Researcher: The target is an ABM domain-containing protein from an Acidimicrobiaceae bacterium: MRFIQIIESEGDATQELADVQGYAEMARGDDTVKVERVTVCSDRNRPGVVVSIAEFASWESAKQNDEHEITQEASEAAPDGTTYRDLDVHGVVEIGD

The starting binder is a nanobody, numbered sequentially along its chain: QVQLVESGGGLVQAGGSLRLSCAASGSDFSLTVFGWYRQAPGKQRELVAAIFVRGATFYADSVKGRFTISRDNAKNTVYLQMNSLKPGDTAVYYCNLKEYTEDSSDTYWGQGTQVTVSS

Structure prediction before any mutation:
């Protein structure tokens, strides 16, 4: 079952996006990095709130990814009050144009 | 337009310390990732340390516990504190700045500063 983590923190979405791009570059070719996609958003209704959506093949792969140095260092740098929501994906329905 | 000027290199005995500085100009430094790279003669340039916008740091295994990267955003300057230096640390050290956009990155390099560690 696919897994999504939603990460919510104070900050600037363009700064967070820059760091995520750098992490992705460091991770290229490293098969021990299990995150498959990170979407970085600003919250339209809460200025200064950044919402990141991390996608994994499974909860187990997400737990393996937590052990990686990139994840550990990024978590240590995260501002106080950062929250996490762990979501099991039951399906995706495409609605075409 | 972006310019990087390294300083602080030199000759030092094994076990000694040096502090490298890199002053940057001409970029929006609030969105930049800084790094230090080194290149010894006949070898490929390798990452030594990197510091990210929100403060995450990364080090090559060979320098962990001996080198510390830091940044001063008010001065647009990145530092590398190098302790317990070994002859194997002898190289030209280059400051690196990466600006990330939505789809791409731009990379800028300094001219380099020589570090020579004598036994």
């Amino acid at each position: 079952m696919r897994f999504i983590q939603i990460i919510e923190s104070e900050g600037d979405a363009t700064q967070e996006l820059a760091d995520v791009q750098g992490y992705a570059e460091m991770a290229r070719g490293d098969d021990t990095v299990k995150v498959e996609r990170v979407t970085v958003c600003s919250d339209r209704n809460r200025p200064g709130v950044v919402v990141s959506i991390a996608e994994f093949a499974s909860w187990e792969s997400a737990k393996q990814n937590d052990e990686h140095e990139i994840t550990q260092e990024a978590s240590e740098a995260a501002p106080d009050g950062t929250t996490y929501r762990d979501l099991d994906v039951h399906g995706v329905v495409e609605i075409g144009d | 337009q972006v310019q990087l000027v390294e300083s602080g290199g030199g000759l030092v005995q094994a076990g000694g310390s040096l502090r490298l500085s890199c002053a940057a100009s001409g970029s929006d430094f609030s969105l930049t990732v800084f790094g230090w790279y080194r290149q010894a003669p006949g070898k490929q340039r390798e990452l030594v340390a990197a510091i990210f916008v929100r403060g995450a740091t990364f080090y090559a295994d060979s320098v962990k516990g001996r080198f510390t990267i830091s940044r001063d955003n008010a001065k647009n300057t990145v530092y590398l504190q190098m302790n317990s230096l070994k002859p194997g640390d002898t190289a030209v050290y280059y400051c690196n700045l990466k600006e990330y956009t939505e789809d791409s990155s731009d990379t800028y390099w300094g001219q380099g500063t020589q570090v020579t560690v004598s036994s």

Where do they meet?

Modeller: Mainly on the target's acidic, helical surface, at T14 to M26 and E69 to A77. The binder's CDR1 sits by target Q15, CDR2 reaches from E16 across Y23 to E73, and CDR3 lies by Q21 and E25. All structures and outcomes here are computed, with no measured affinities behind them.

Researcher: Should Y100F, in the binder's CDR3, be avoided?

Modeller: Yes, predicted binding drops. Phenylalanine still packs against target A18, Q21 and G22, but lacks the hydroxyl that hydrogen-bonds to E25. Binder K98 also loses its salt bridge to E25, suggesting the two polar contacts support each other.

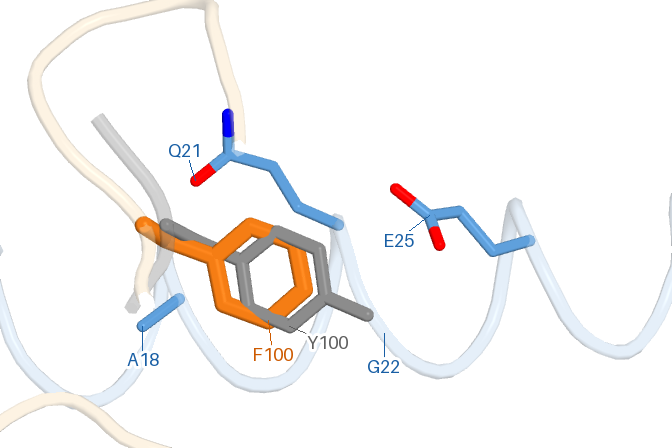
Y100F by target A18, Q21, G22 and E25, with the old side chain gray, the new orange and the target blue. In every panel, a dashed line is a polar contact in that particular model; the text follows the consensus of the predictions, so the two can differ.

Researcher: Is F58I with Y100D an improvement or a regression?

Modeller: A large predicted regression. Binder F58, in CDR2, normally covers target Y23, M26, E69, I70 and E73. With both aromatic rings gone, the mutant has no reliable placement, so neither substitution can be singled out.

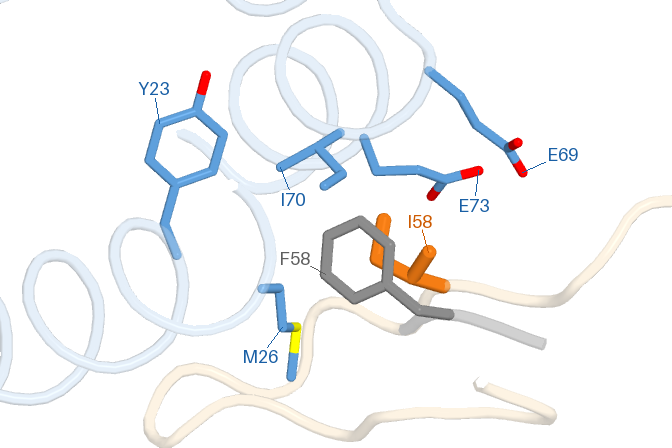
F58I by target Y23, M26, E69, I70 and E73.

Researcher: Does R54K, in CDR2, improve binding?

Modeller: No, it is predicted to be about level. Lysine keeps the salt bridge to target E16 and the backbone hydrogen bond to D19. Arginine's further reach, to P79 and the E10 backbone, seems dispensable. The baseline keeps R54.

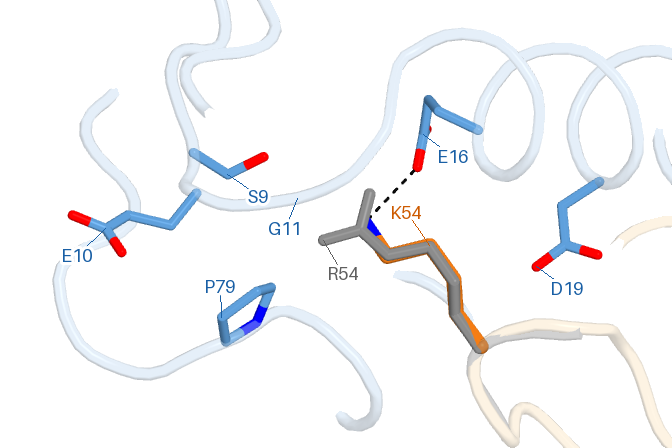
R54K by target E10, E16, D19 and P79.

Researcher: Will the target be bound less tightly after F58I with T101S?

Modeller: Yes, less tightly in the model. Serine preserves the CDR3 backbone hydrogen bond to target Q21, while isoleucine reaches only M26 and I70. The K98 salt bridge also goes. Lost ring coverage is a plausible cause, but this pair doesn't isolate it.

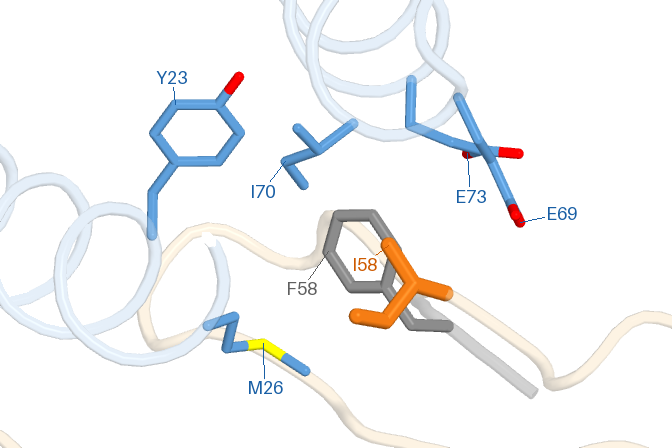
F58I by target Y23, M26, E69, I70 and E73.

Researcher: Should L31G, in CDR1, be avoided?

Modeller: Yes, computed binding falls. Leucine rests against target T14 and Q15, whereas glycine merely grazes A18. Some side chain seems necessary to fill this space.

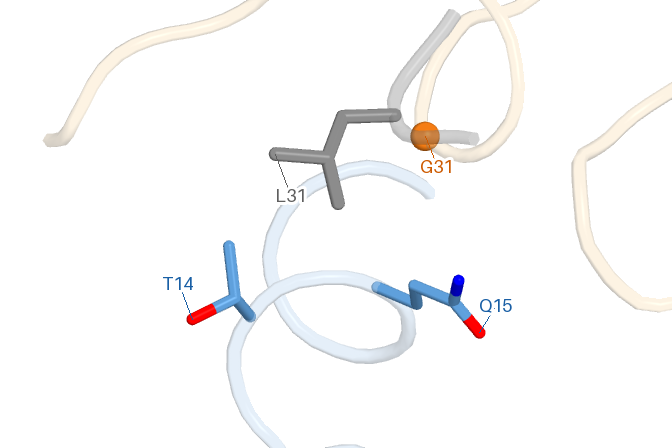
L31G by target T14 and Q15.

Researcher: Which way does the neighbouring S30Y move binding?

Modeller: Toward a predicted improvement. Serine offers just a backbone hydrogen bond to target Q15. Tyrosine keeps it, packs against D12 and Q15, and hydrogen-bonds to D12, apparently extending the interface over that loop. This mutant becomes the baseline.

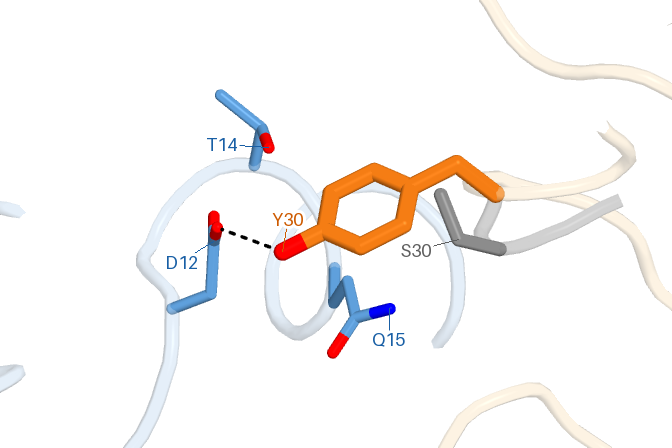
S30Y by target D12, T14 and Q15.

Researcher: Is L31W an improvement on that?

Modeller: No, a large predicted regression. In this baseline, leucine contacts target T14, Q15 and A18. Tryptophan retains only T14, and is probably too bulky to settle against the helix.

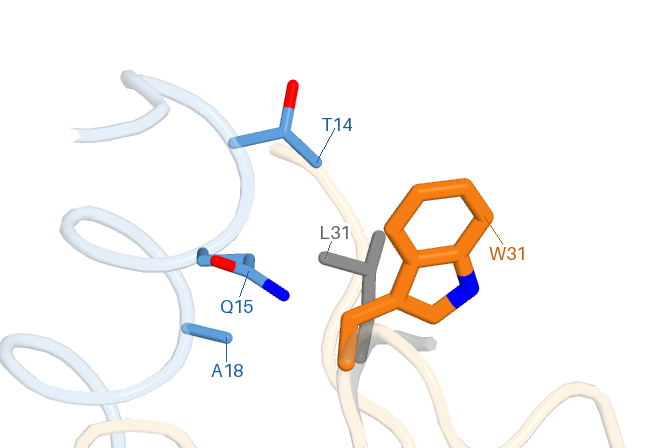
L31W by target T14, Q15 and A18.

Researcher: With Y30 present, is the target held less tightly after Y100F?

Modeller: Yes, much less tightly, by prediction. The hydrogen bond to target E25 disappears again. Binder Y30 also loses its D12 packing and Q15 backbone bond, and binder D61 approaches the like-charged E69. The hydroxyl may help position the whole nanobody.

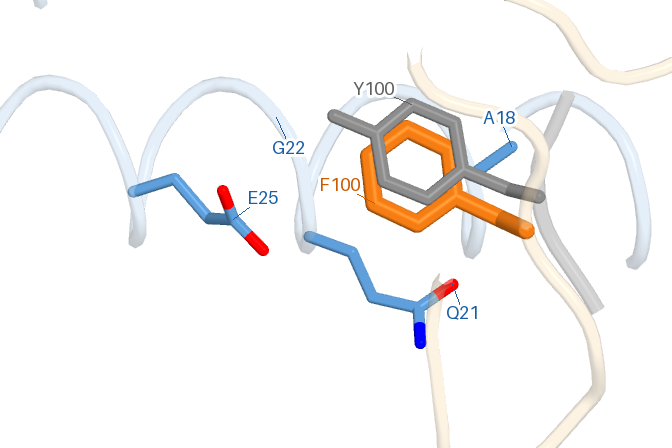
Y100F by target A18, Q21, G22 and E25.

Researcher: Should we avoid F52V, in CDR2?

Modeller: Yes, predicted binding drops sharply. Phenylalanine spans target D19, G22, Y23 and M26, and valine falls short of M26. Binder A50 picks up that contact and R54 forms a salt bridge with D19, but Y30 loses contacts. A broad ring probably suits the flat patch left by the target's glycine.

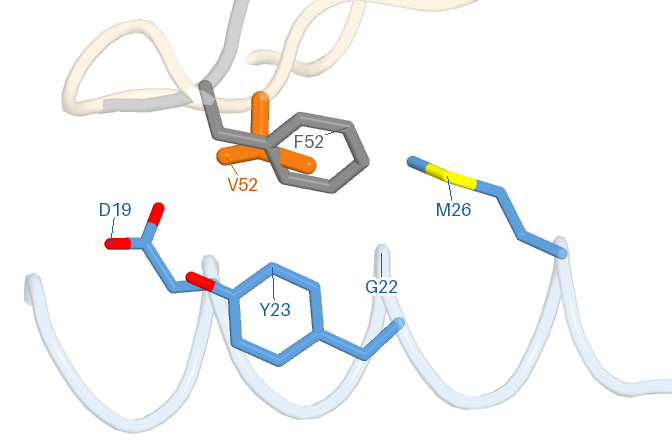
F52V by target D19, G22, Y23 and M26.

Researcher: Is Y30W with V33I, both in CDR1, a gain or a loss?

Modeller: A predicted gain. Tryptophan keeps the packing on target D12 and Q15 and the backbone bond, though not the D12 hydrogen bond. Valine grazes D19, and isoleucine also brushes A18 and G22. Either could fill space better, and both enter the baseline.

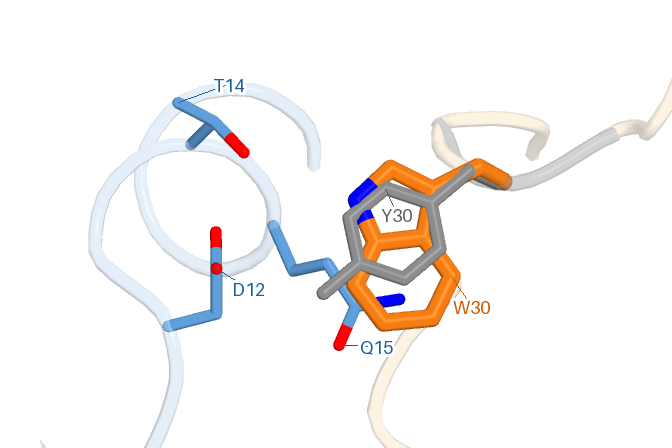
Y30W by target D12, T14 and Q15.

Researcher: Does V53P, in CDR2, improve binding?

Modeller: No, it is computed to be far worse. Proline still packs against target Q15 and D19, but has no backbone NH to donate to D19. A new backbone hydrogen bond to Q15 apparently cannot compensate.

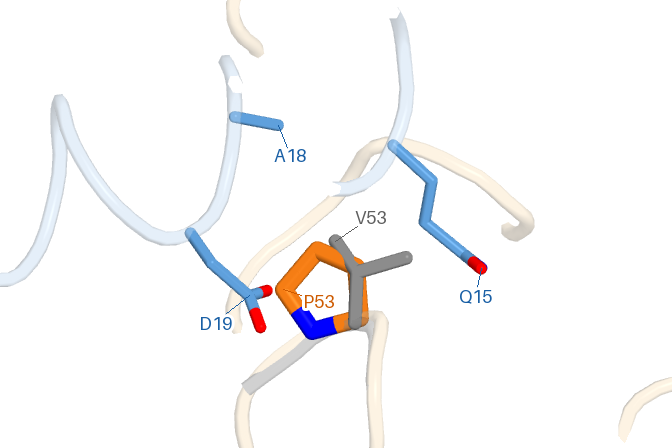
V53P by target Q15, A18 and D19.

Researcher: Will binding be weaker after G55S with Y100A?

Modeller: Yes, far weaker in the prediction. CDR2 position 55 only grazes target A77 either way. Alanine keeps A18 but gives up Q21 and E25, and the K98 salt bridge goes. That points toward Y100A, though G55S may contribute.

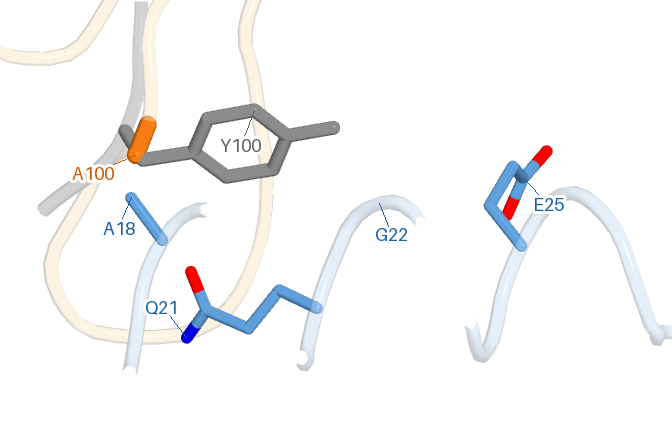
Y100A by target A18, Q21, G22 and E25.

Researcher: Is L31Y one to avoid?

Modeller: Yes, modelled binding falls steeply. Tyrosine contacts target T14 and Q15 but loses A18. As with tryptophan, a ring seems to fit poorly here.

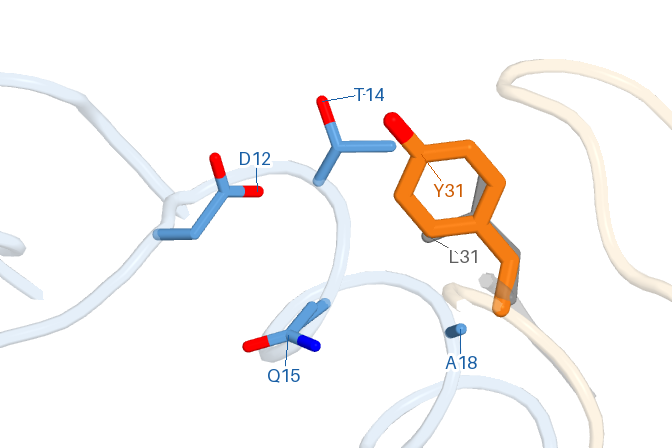
L31Y by target D12, T14, Q15 and A18.

Researcher: Is L31M an improvement or a regression?

Modeller: A predicted regression, milder than with the rings. Methionine also keeps target T14 and Q15 while losing A18. Being hydrophobic is apparently not enough, and shape may matter more.

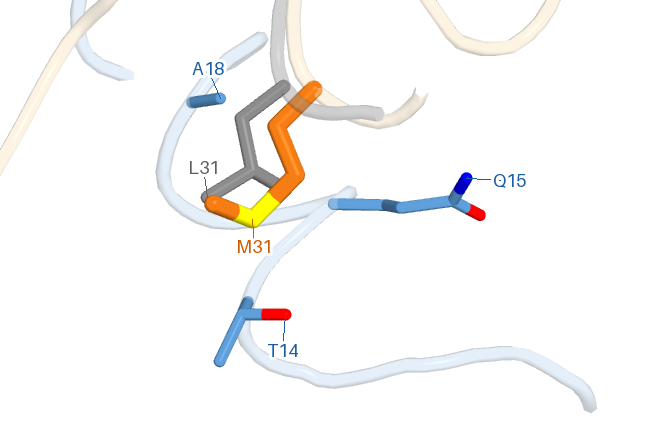
L31M by target T14, Q15 and A18.

Researcher: Does W30Q make a better binder?

Modeller: No, a worse one by prediction. Tryptophan's contacts with target D12 and Q15 vanish, and glutamine finds no lasting partner. Binder F58 also loses Y23, and K98 its salt bridge. A rigid aromatic face seems to serve better than a flexible polar chain.

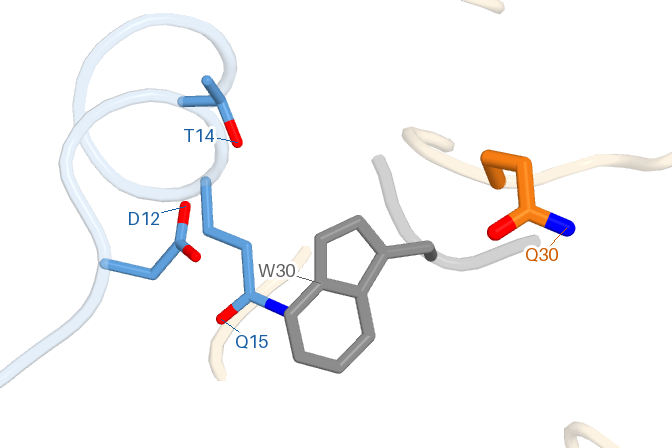
W30Q by target D12, T14 and Q15.

Researcher: Is the target bound less tightly after I33M with V53Y?

Modeller: Yes, predicted binding is far weaker. Methionine loses isoleucine's light contacts, and tyrosine keeps only target Q15. The backbones of binder residues 53 and 54 both let go of D19, although T57 gains a backbone bond to E73. CDR2 may be displaced, by either substitution or both.

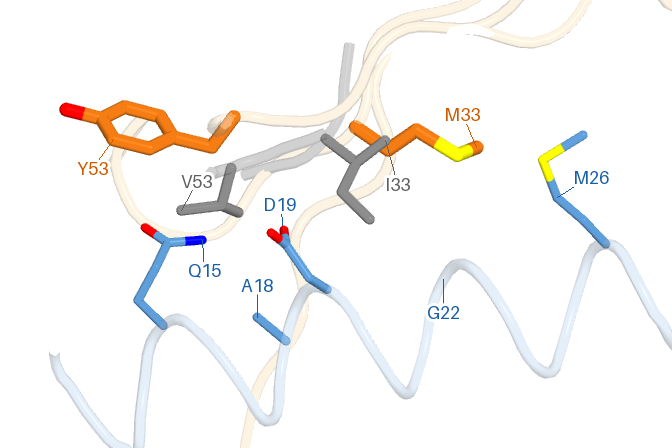
V53Y and I33M by target Q15, A18, D19, G22 and M26.

Researcher: Should Y100D alone be avoided?

Modeller: Yes, computed binding drops a long way. Aspartate retains target Q21 but loses A18 and E25. It removes the ring and puts a negative charge near E25, where repulsion is likely.

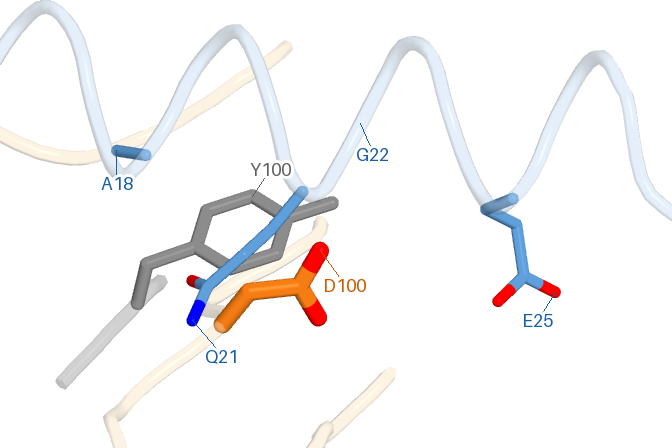
Y100D by target A18, Q21, G22 and E25.

Researcher: Is V53I with D106A a step forward or back?

Modeller: A large predicted step back. Isoleucine keeps valine's contacts and adds target A18, while CDR3 position 106 has no stable contact either way. Binder W30, however, loses D12 and Q15. Extra bulk at 53 might dislodge CDR1, but an indirect effect of D106A is also possible.

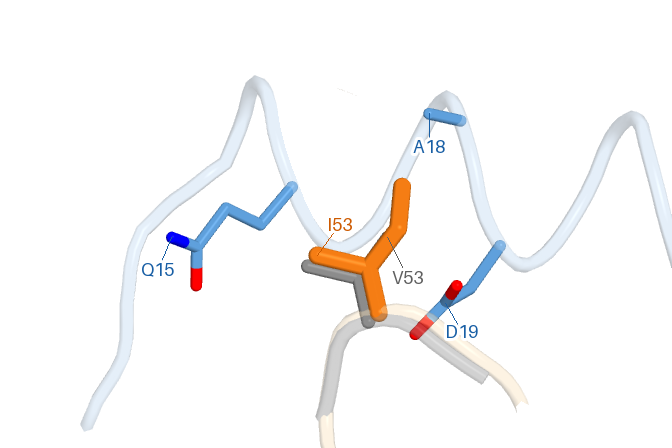
V53I by target Q15, A18 and D19.

Researcher: Does L31T improve binding?

Modeller: Yes, a predicted improvement, and it is carried forward. Threonine keeps all of leucine's partners, target T14, Q15 and A18, and binder R54 gains a hydrogen bond to S9. A compact, branched side chain may let the binder seat better, though the local contacts alone don't explain the gain.

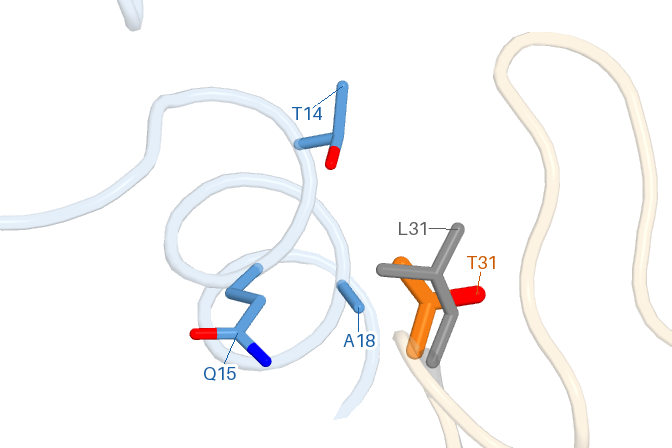
L31T by target T14, Q15 and A18.

Researcher: Which design is best overall?

Modeller: That mutant, which differs from the start by S30W, L31T and V33I: QVQLVESGGGLVQAGGSLRLSCAASGSDFWTTIFGWYRQAPGKQRELVAAIFVRGATFYADSVKGRFTISRDNAKNTVYLQMNSLKPGDTAVYYCNLKEYTEDSSDTYWGQGTQVTVSS

It is predicted to bind far better than the starting nanobody. Its modelled interface is confident, with W30 now hydrogen-bonding to target D12 and T14.

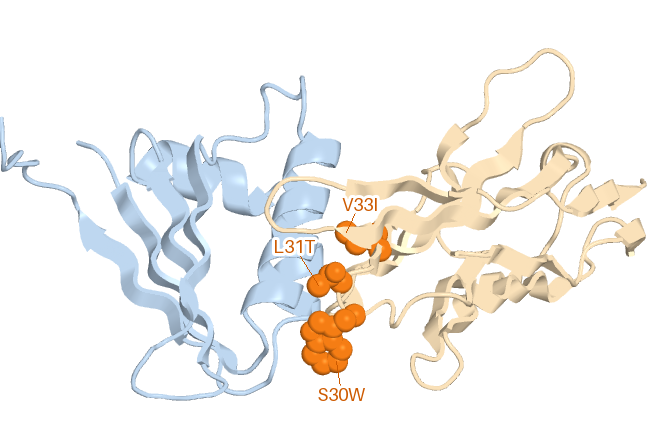
The final complex, target pale blue and binder pale orange, with side chains that differ from the start as orange spheres.

Researcher: What does this target want from a binder?

Modeller: In CDR1, the predictions favor an aromatic at 30 over target D12 and Q15, and a compact threonine at 31 against T14, Q15 and A18. I33 is supported only in combination with W30.

In CDR2, they favor phenylalanine at 52 over target G22, Y23 and M26, valine at 53 with its backbone bonded to D19, and arginine or lysine at 54 facing E16. F58 looks worth keeping, though it is never changed alone. In CDR3, they favor tyrosine at 100, its hydroxyl joining binder K98 at target E25.

They disfavor glutamine at 30, glycine, methionine or rings at 31, valine at 52, proline and possibly extra bulk at 53, and losing the hydroxyl or adding a negative charge at 100.